Designing a nanobody against a Nonomuraea SH3 domain-containing protein

The target is an SH3 domain-containing protein from Nonomuraea, and the binder is a nanobody, a single antibody domain with binding loops CDR1, CDR2 and CDR3.

Target sequence: MKTFQTLAAAAVITAAAFAGAPAANAATTSELGCPRPRVANVDTGYVTMVGSFNLKAGPYAGGRCAVITRLAKGTVLYVHCWVLNSYRTPWAYARVKGTGTHGWMSVDNVRYGKNLNFLKCPGSEL

Starting nanobody: QVQLVESGGGLVQAGDSLRLSCAASGLTDSAPYMGWFRQAPGREREFVASIYLNETKTYGTDSVKGRFAISRDNAKNTMYLQMNSLKPEDTAVYYCAALGFNSDGRLSMYWGQGTQVTVSS

In silico complex, binder last:
């Protein structure tokens, strides 16, 4: 009986799904206390931590928003977008370099690294 | 030392126009973001308009959009707000804000002291 064709398996380049923001498993959140603005990765730049500060579940200092993790001085953050919170302080949503960890950092805790356009998060009035 | 100074406020009649200016000094480059906020007595400070270095513009409410126009002069590091068809509801202290780099290359958010706009009926 006649042989059938061998089809070469086409290499399917699977585009990596955009990593969603990981859920903070140790954080306590409240709708009244920790607003979480809609976010998007609309920036191409990074910033660097100027000291040791907490990465937050929302754009507020103190106990209002839960701590995701503490970042050391020199940690690089890939900025996605920014907002002003209700106290008129600027916060960036970012991913920690070398991880899938996302969160909010006060702009006052970072310095400019490179390629930062500082574009607003979706739906924010900025 | 970074300073933002508003000017051009005053007392006007409903239907009049005003042009506010915000001059920034002490920044090393043109600010990536400049914006106007306002606060009426007994109310929270609210966003009015903003302009990015790429000339993207945002307005706070539909009543502001179409009456107010934001612009900037990057050579002077100055932002303007043209306010047309003023209404008594526009009465507020107007604050400018800038996200910019100081002489040490640090990024920060700066605020002006405010300028009063009063619109009588």

The site on the target includes strand residues Trp82, Leu84, Arg88, Pro90, Val110, Arg111 and Tyr112, along with loop residues such as Val107, Asp108, Phe118, Lys120 and Leu126. Numbering runs sequentially along each chain, with no antibody scheme. All structures and changes in binding described here are computed, not measured.

1. Q: What do D29N, F101I and L107V together do to the starting nanobody? A: They give a large predicted gain, and this design becomes the running best. In CDR3, the binder's Leu107 lies against target Val107 and Phe118; the smaller valine keeps both and adds target Val110 and Tyr112. Binder position 101 meets target Tyr112 either way, and position 29 in CDR1 has no lasting contact in either form. A better fit at 107 is plausible, but the changes cannot be credited separately.

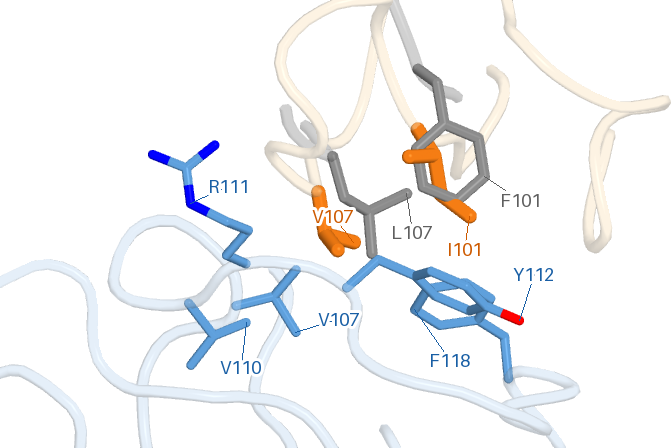
L107V and F101I beside target Val107, Val110, Arg111, Tyr112 and Phe118, with old side chains gray, new ones orange and target residues blue. The close-ups each come from a single predicted structure, whose polar contacts are dashed; only those that persist from model to model count as bonds in the text.

2. Q: How does I101R, a positive charge in CDR3, fare? A: It makes a poorer predicted binder and is dropped. Arginine rests on target Tyr112 as isoleucine does, but the binder's Phe47 loses contact with target Leu126. The aromatic ring of Tyr112 may suit a hydrophobic partner better than a charged one.

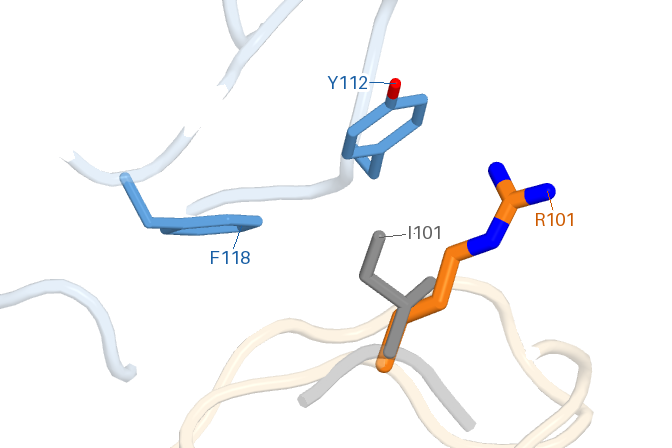
I101R near target Tyr112 and Phe118.

3. Q: What happens when G105S adds a small side chain to CDR3? A: It is predicted to be tolerated, with about the same result, so the running best keeps glycine. Both residues form a backbone-to-backbone hydrogen bond with target Tyr112. Serine also touches target Arg111, to no evident benefit.

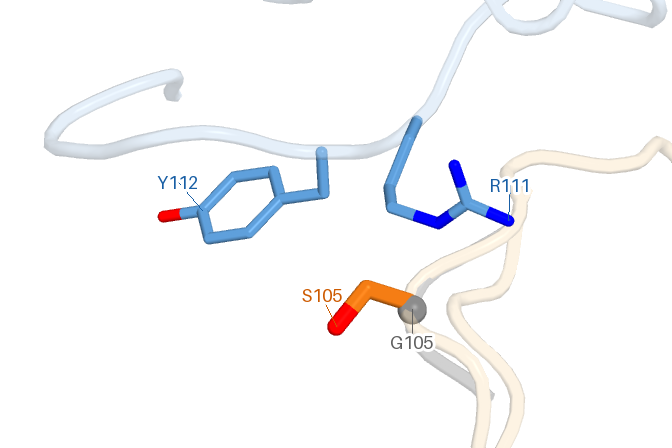
G105S with target Arg111 and Tyr112.

4. Q: What does V107R do in the binder's CDR3? A: It brings a large predicted loss, and valine stays. Valine sits among target Val107, Val110, Tyr112 and Phe118, whereas the arginine design cannot be placed reliably on the target. There are no new contacts to read, but burying a long, charged side chain in this hydrophobic patch is probably costly.

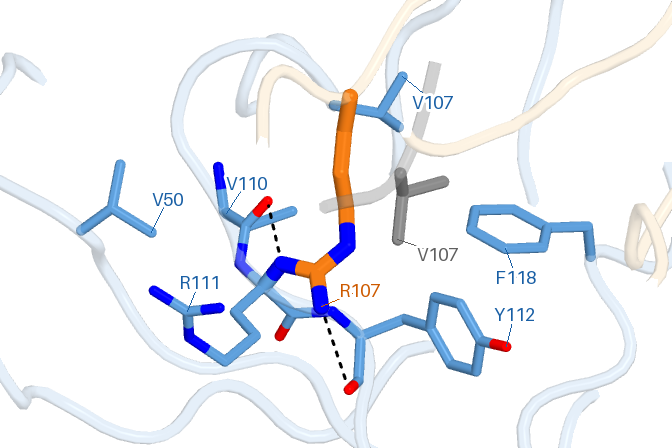
V107R with target Val50, Val107, Val110, Arg111, Tyr112 and Phe118.

5. Q: And an aromatic ring at the same position, V107Y? A: This is predicted to be strongly damaging and is set aside. Tyrosine keeps target Val107, Tyr112 and Phe118 and reaches Arg111 and Leu116, but gives up Val110. The binder's Tyr52 also gains a hydrogen bond to the backbone of target Lys120. Wider contact evidently does not suffice, perhaps because the ring is too bulky to settle where valine does.

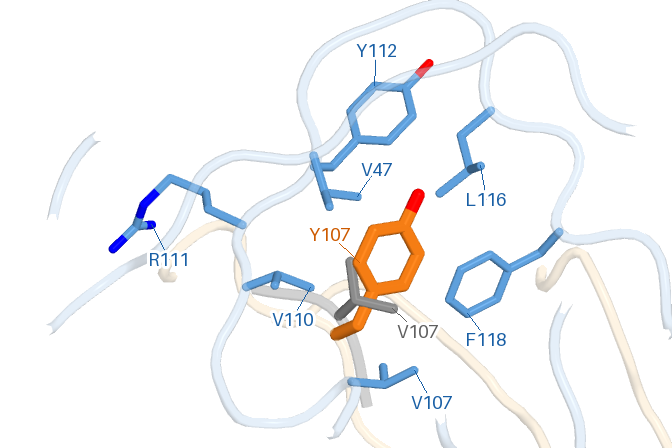
V107Y among target residues including Val107, Val110, Arg111, Tyr112, Leu116 and Phe118.

6. Q: What comes of changing all three loops with Y33F, T58S and L99F? A: The result is a predicted loss, and none is kept. In CDR1, Phe33 still meets target Trp82 but trades Leu126 for Leu84. In CDR2, Ser58 replaces contact with target Leu126 by a hydrogen bond to Glu125. In CDR3, Phe99 keeps target Trp82, Pro90 and Phe118 and adds Val107. These contacts do not reveal which change is responsible.

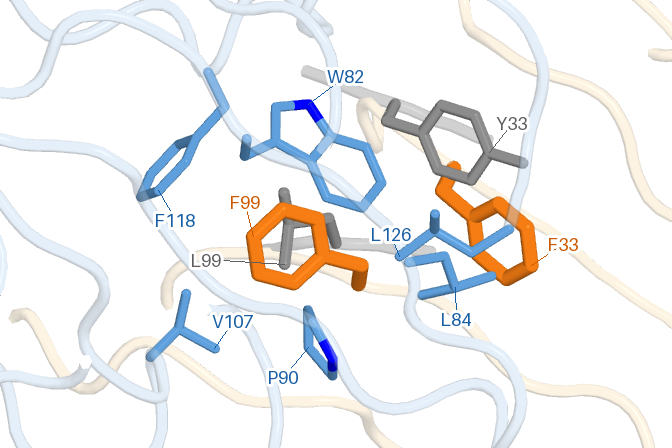
L99F and Y33F with target Trp82, Leu84, Pro90, Val107, Phe118 and Leu126.

7. Q: How does S50D, a negative charge in CDR2, fare? A: It is predicted to be advantageous and joins the running best. Serine only grazes target Leu126, while aspartate forms a salt bridge with target Lys120. The binder's Tyr52 leaves target Trp82 and hydrogen-bonds to the backbone of target Phe118 and Lys120, and binder Phe37 exchanges target Arg88 for Leu126. The charge pair likely helps anchor CDR2 against this target loop.

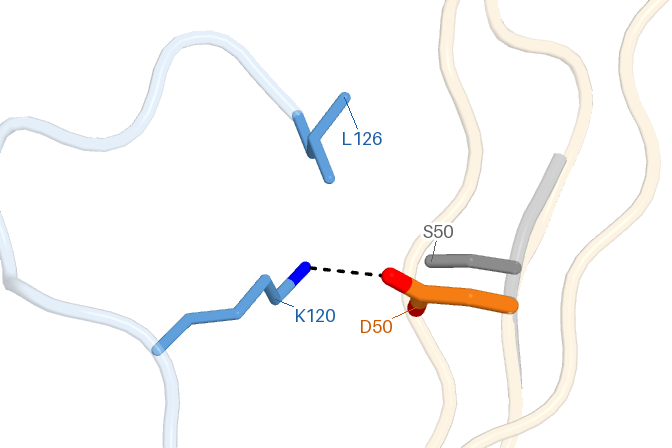
S50D near target Lys120 and Leu126.

8. Q: What is the effect of L99Y in CDR3? A: The design is a far poorer predicted binder, so leucine remains. Leucine nestles against target Trp82, Pro90 and Phe118, but with tyrosine no dependable arrangement of the complex emerges. One inference is that a larger ring with a polar hydroxyl fits this nonpolar surface badly.

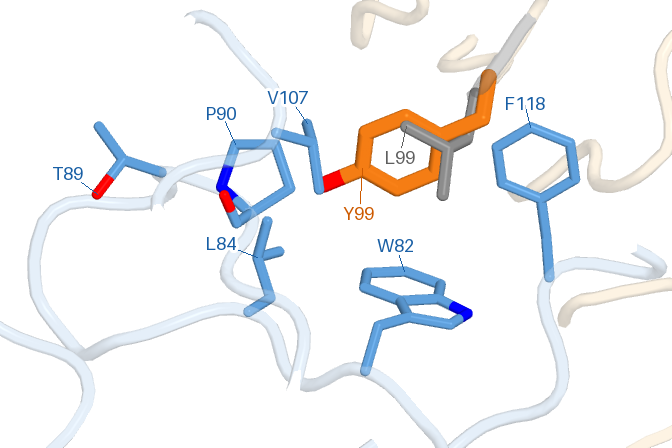
L99Y laid onto the earlier design's pose, with target residues including Trp82, Pro90 and Phe118.

9. Q: What about Y33D, T58Q and L99M together? A: They cause a large predicted loss and are discarded. The binder's Tyr33 leans on target Trp82, while Asp33 merely brushes it and Lys120. Gln58 lacks threonine's hydrogen bond to target Lys120, and Met99 keeps leucine's partners while adding target Val107. Binder Tyr52 also loses its hold on target Phe118, and binder Val107 its backbone hydrogen bond with target Val110. Any of these may contribute.

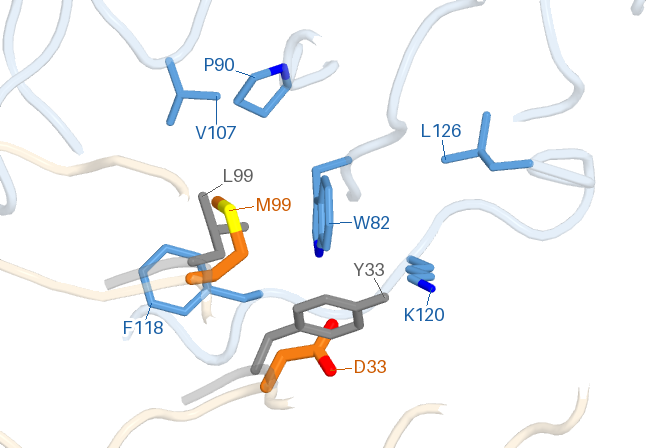
L99M and Y33D with target Trp82, Pro90, Val107, Phe118, Lys120 and Leu126.

10. Q: How does a design with T58N, D104H and G105S compare? A: It is a much poorer predicted binder, leaving the running best as it is. Asn58 loses the hydrogen bond to target Lys120. In CDR3, the backbone of Asp104 bonds to target Arg111, which His104 hardly reaches, while Ser105 touches Arg111 and keeps its bond with target Tyr112. Binder Tyr52 lets go of target Phe118. Since G105S alone is tolerated in design 3, suspicion falls on the other two changes.

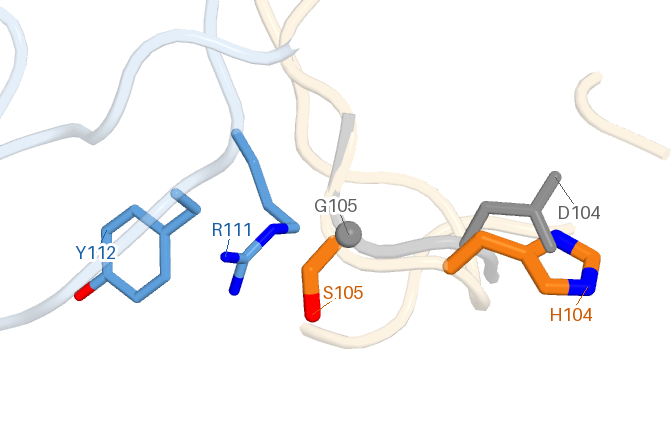
G105S and D104H beside target Arg111 and Tyr112.

11. Q: What does M109W do near the end of CDR3? A: It is predicted to be damaging and is not carried forward. Methionine spans target Trp82, Leu84 and Pro90; tryptophan retains only Leu84, and the nanobody sits differently on the target. A flexible chain may follow this surface in a way that a rigid double ring cannot.

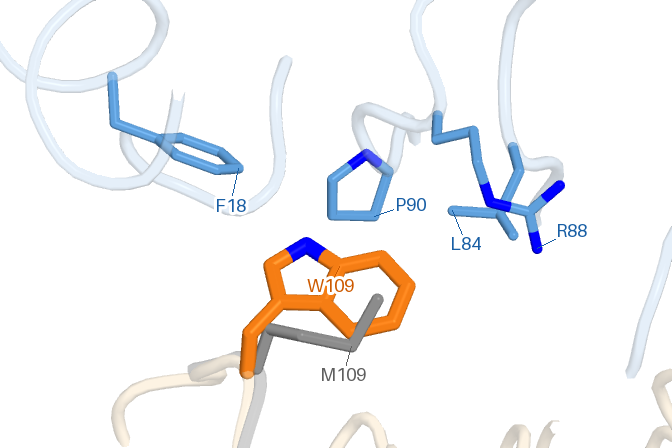
M109W with the old binder laid onto the new pose, near target Phe18, Leu84, Arg88 and Pro90.

12. Q: What happens when I101F restores the starting residue in CDR3? A: There is a predicted gain, giving a new running best. Isoleucine touches target Tyr112 and Phe118, and phenylalanine only Tyr112. Binder Val107 gains contact with target Arg111, although binder Arg106 now lies close to that like charge. The contacts give no clear explanation, but pairing two aromatic rings may help. The result also suggests that design 1 does not owe its gain to F101I.

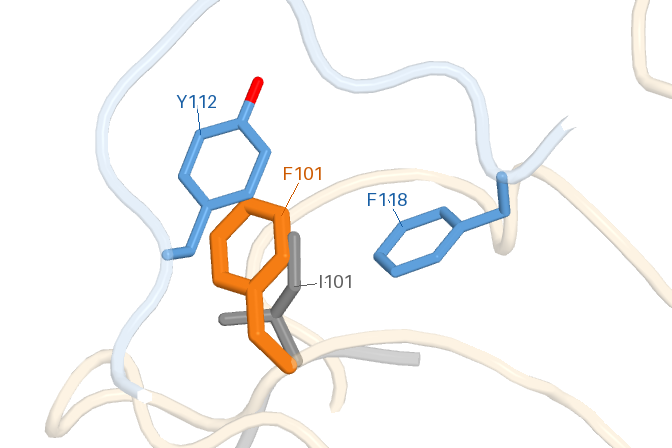
I101F beside target Tyr112 and Phe118.

13. Q: What does one extra carbon at binder position 107, V107I, do? A: It yields a poorer predicted binder, and valine is retained. Isoleucine still meets target Val107, Tyr112 and Phe118, but loses Val110 and Arg111, including the backbone hydrogen bond with Val110. Next door, binder Arg106 leaves target Val50, and binder Ser108 loses its hydrogen bond to target Asp108. Even a little more bulk seems to hold this stretch of CDR3 away from the target's strand.

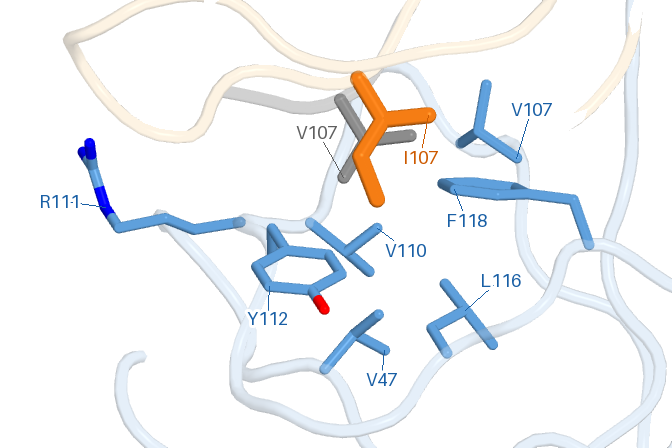
V107I among target residues including Val107, Val110, Arg111, Tyr112 and Phe118.

14. Q: How does D50Q, a neutral amide in CDR2, turn out? A: The predicted loss is large, so aspartate stays. The salt bridge with target Lys120 disappears, and glutamine hydrogen-bonds to target Arg88 as the nanobody shifts. Framework Phe37 moves from target Leu84 and Leu126 to Arg88. Alongside design 7, this suggests that the negative charge helps set the binder's position.

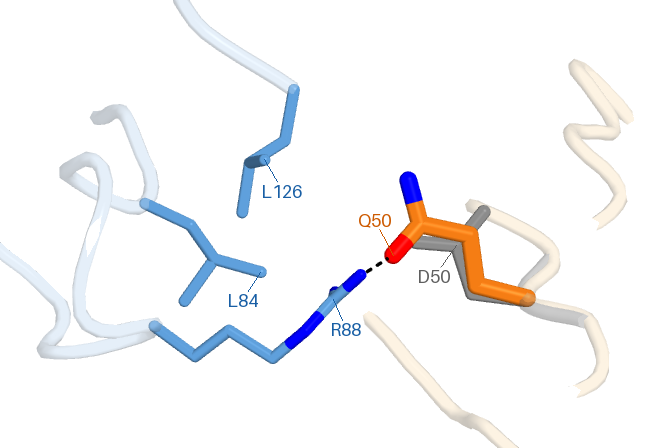
D50Q with the old binder laid onto the new pose, near target Leu84, Arg88 and Leu126.

15. Q: What follows from R106P in CDR3? A: It is predicted to be severely damaging and is not kept. Arginine contacts target Val50 and hydrogen-bonds to the backbone of target Asp108, despite the nearby positive charge of target Arg111. Proline removes that charge pairing but only skims the surface. Binder Asp104 and Gly105 also lose their backbone hydrogen bonds to target Arg111 and Tyr112, respectively, so proline's constrained ring may distort the loop.

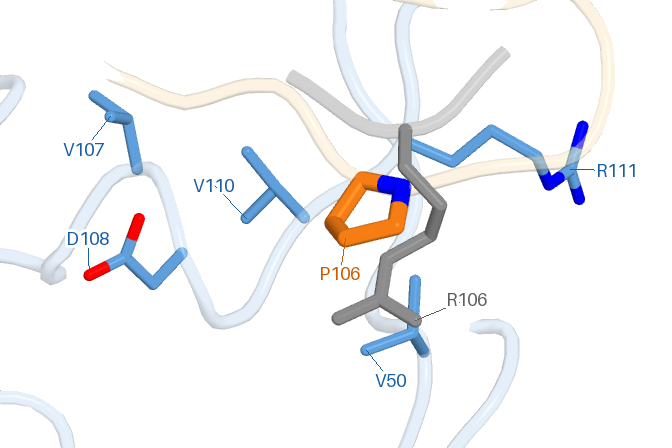
R106P with target Val50, Val107, Asp108, Val110 and Arg111.

The best overall is design 12, a far better predicted binder than the start, with a confidently modelled interface. It carries D29N, S50D and L107V, although D29N is never tested alone and makes no lasting contact.

Final nanobody: QVQLVESGGGLVQAGDSLRLSCAASGLTNSAPYMGWFRQAPGREREFVADIYLNETKTYGTDSVKGRFAISRDNAKNTMYLQMNSLKPEDTAVYYCAALGFNSDGRVSMYWGQGTQVTVSS

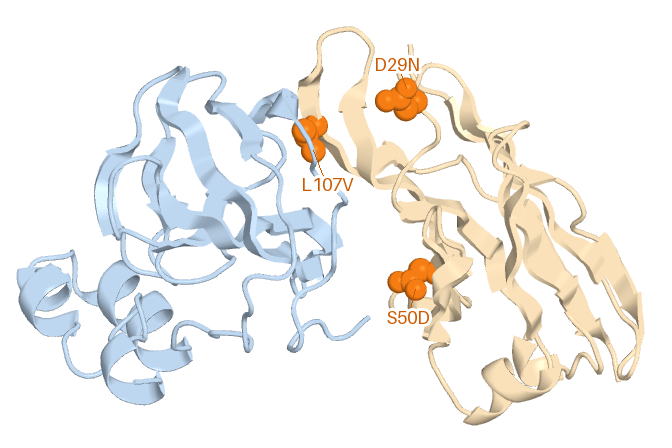
The final complex, with the target pale blue, the binder pale orange and side chains that differ from the start as orange spheres.

For this target, the predictions favor a CDR3 that lies closely along the target's strand from Val110 to Tyr112, with backbone hydrogen bonds from binder Asp104, Gly105 and Val107. Binder position 107 does best with a small hydrophobic valine, and 101 with an aromatic phenylalanine against target Tyr112. The binder's aliphatic Leu99 and Met109 cover the surface around target Trp82 and Pro90, with binder Tyr33 also on Trp82. In CDR2, they favor a negative charge at 50 facing target Lys120, accompanied by hydrogen bonds from binder Tyr52 and Thr58.

On the binder, the predictions argue against larger side chains at 107, arginine at 101, tyrosine at 99, tryptophan at 109, proline at 106 and removing the charge at 50.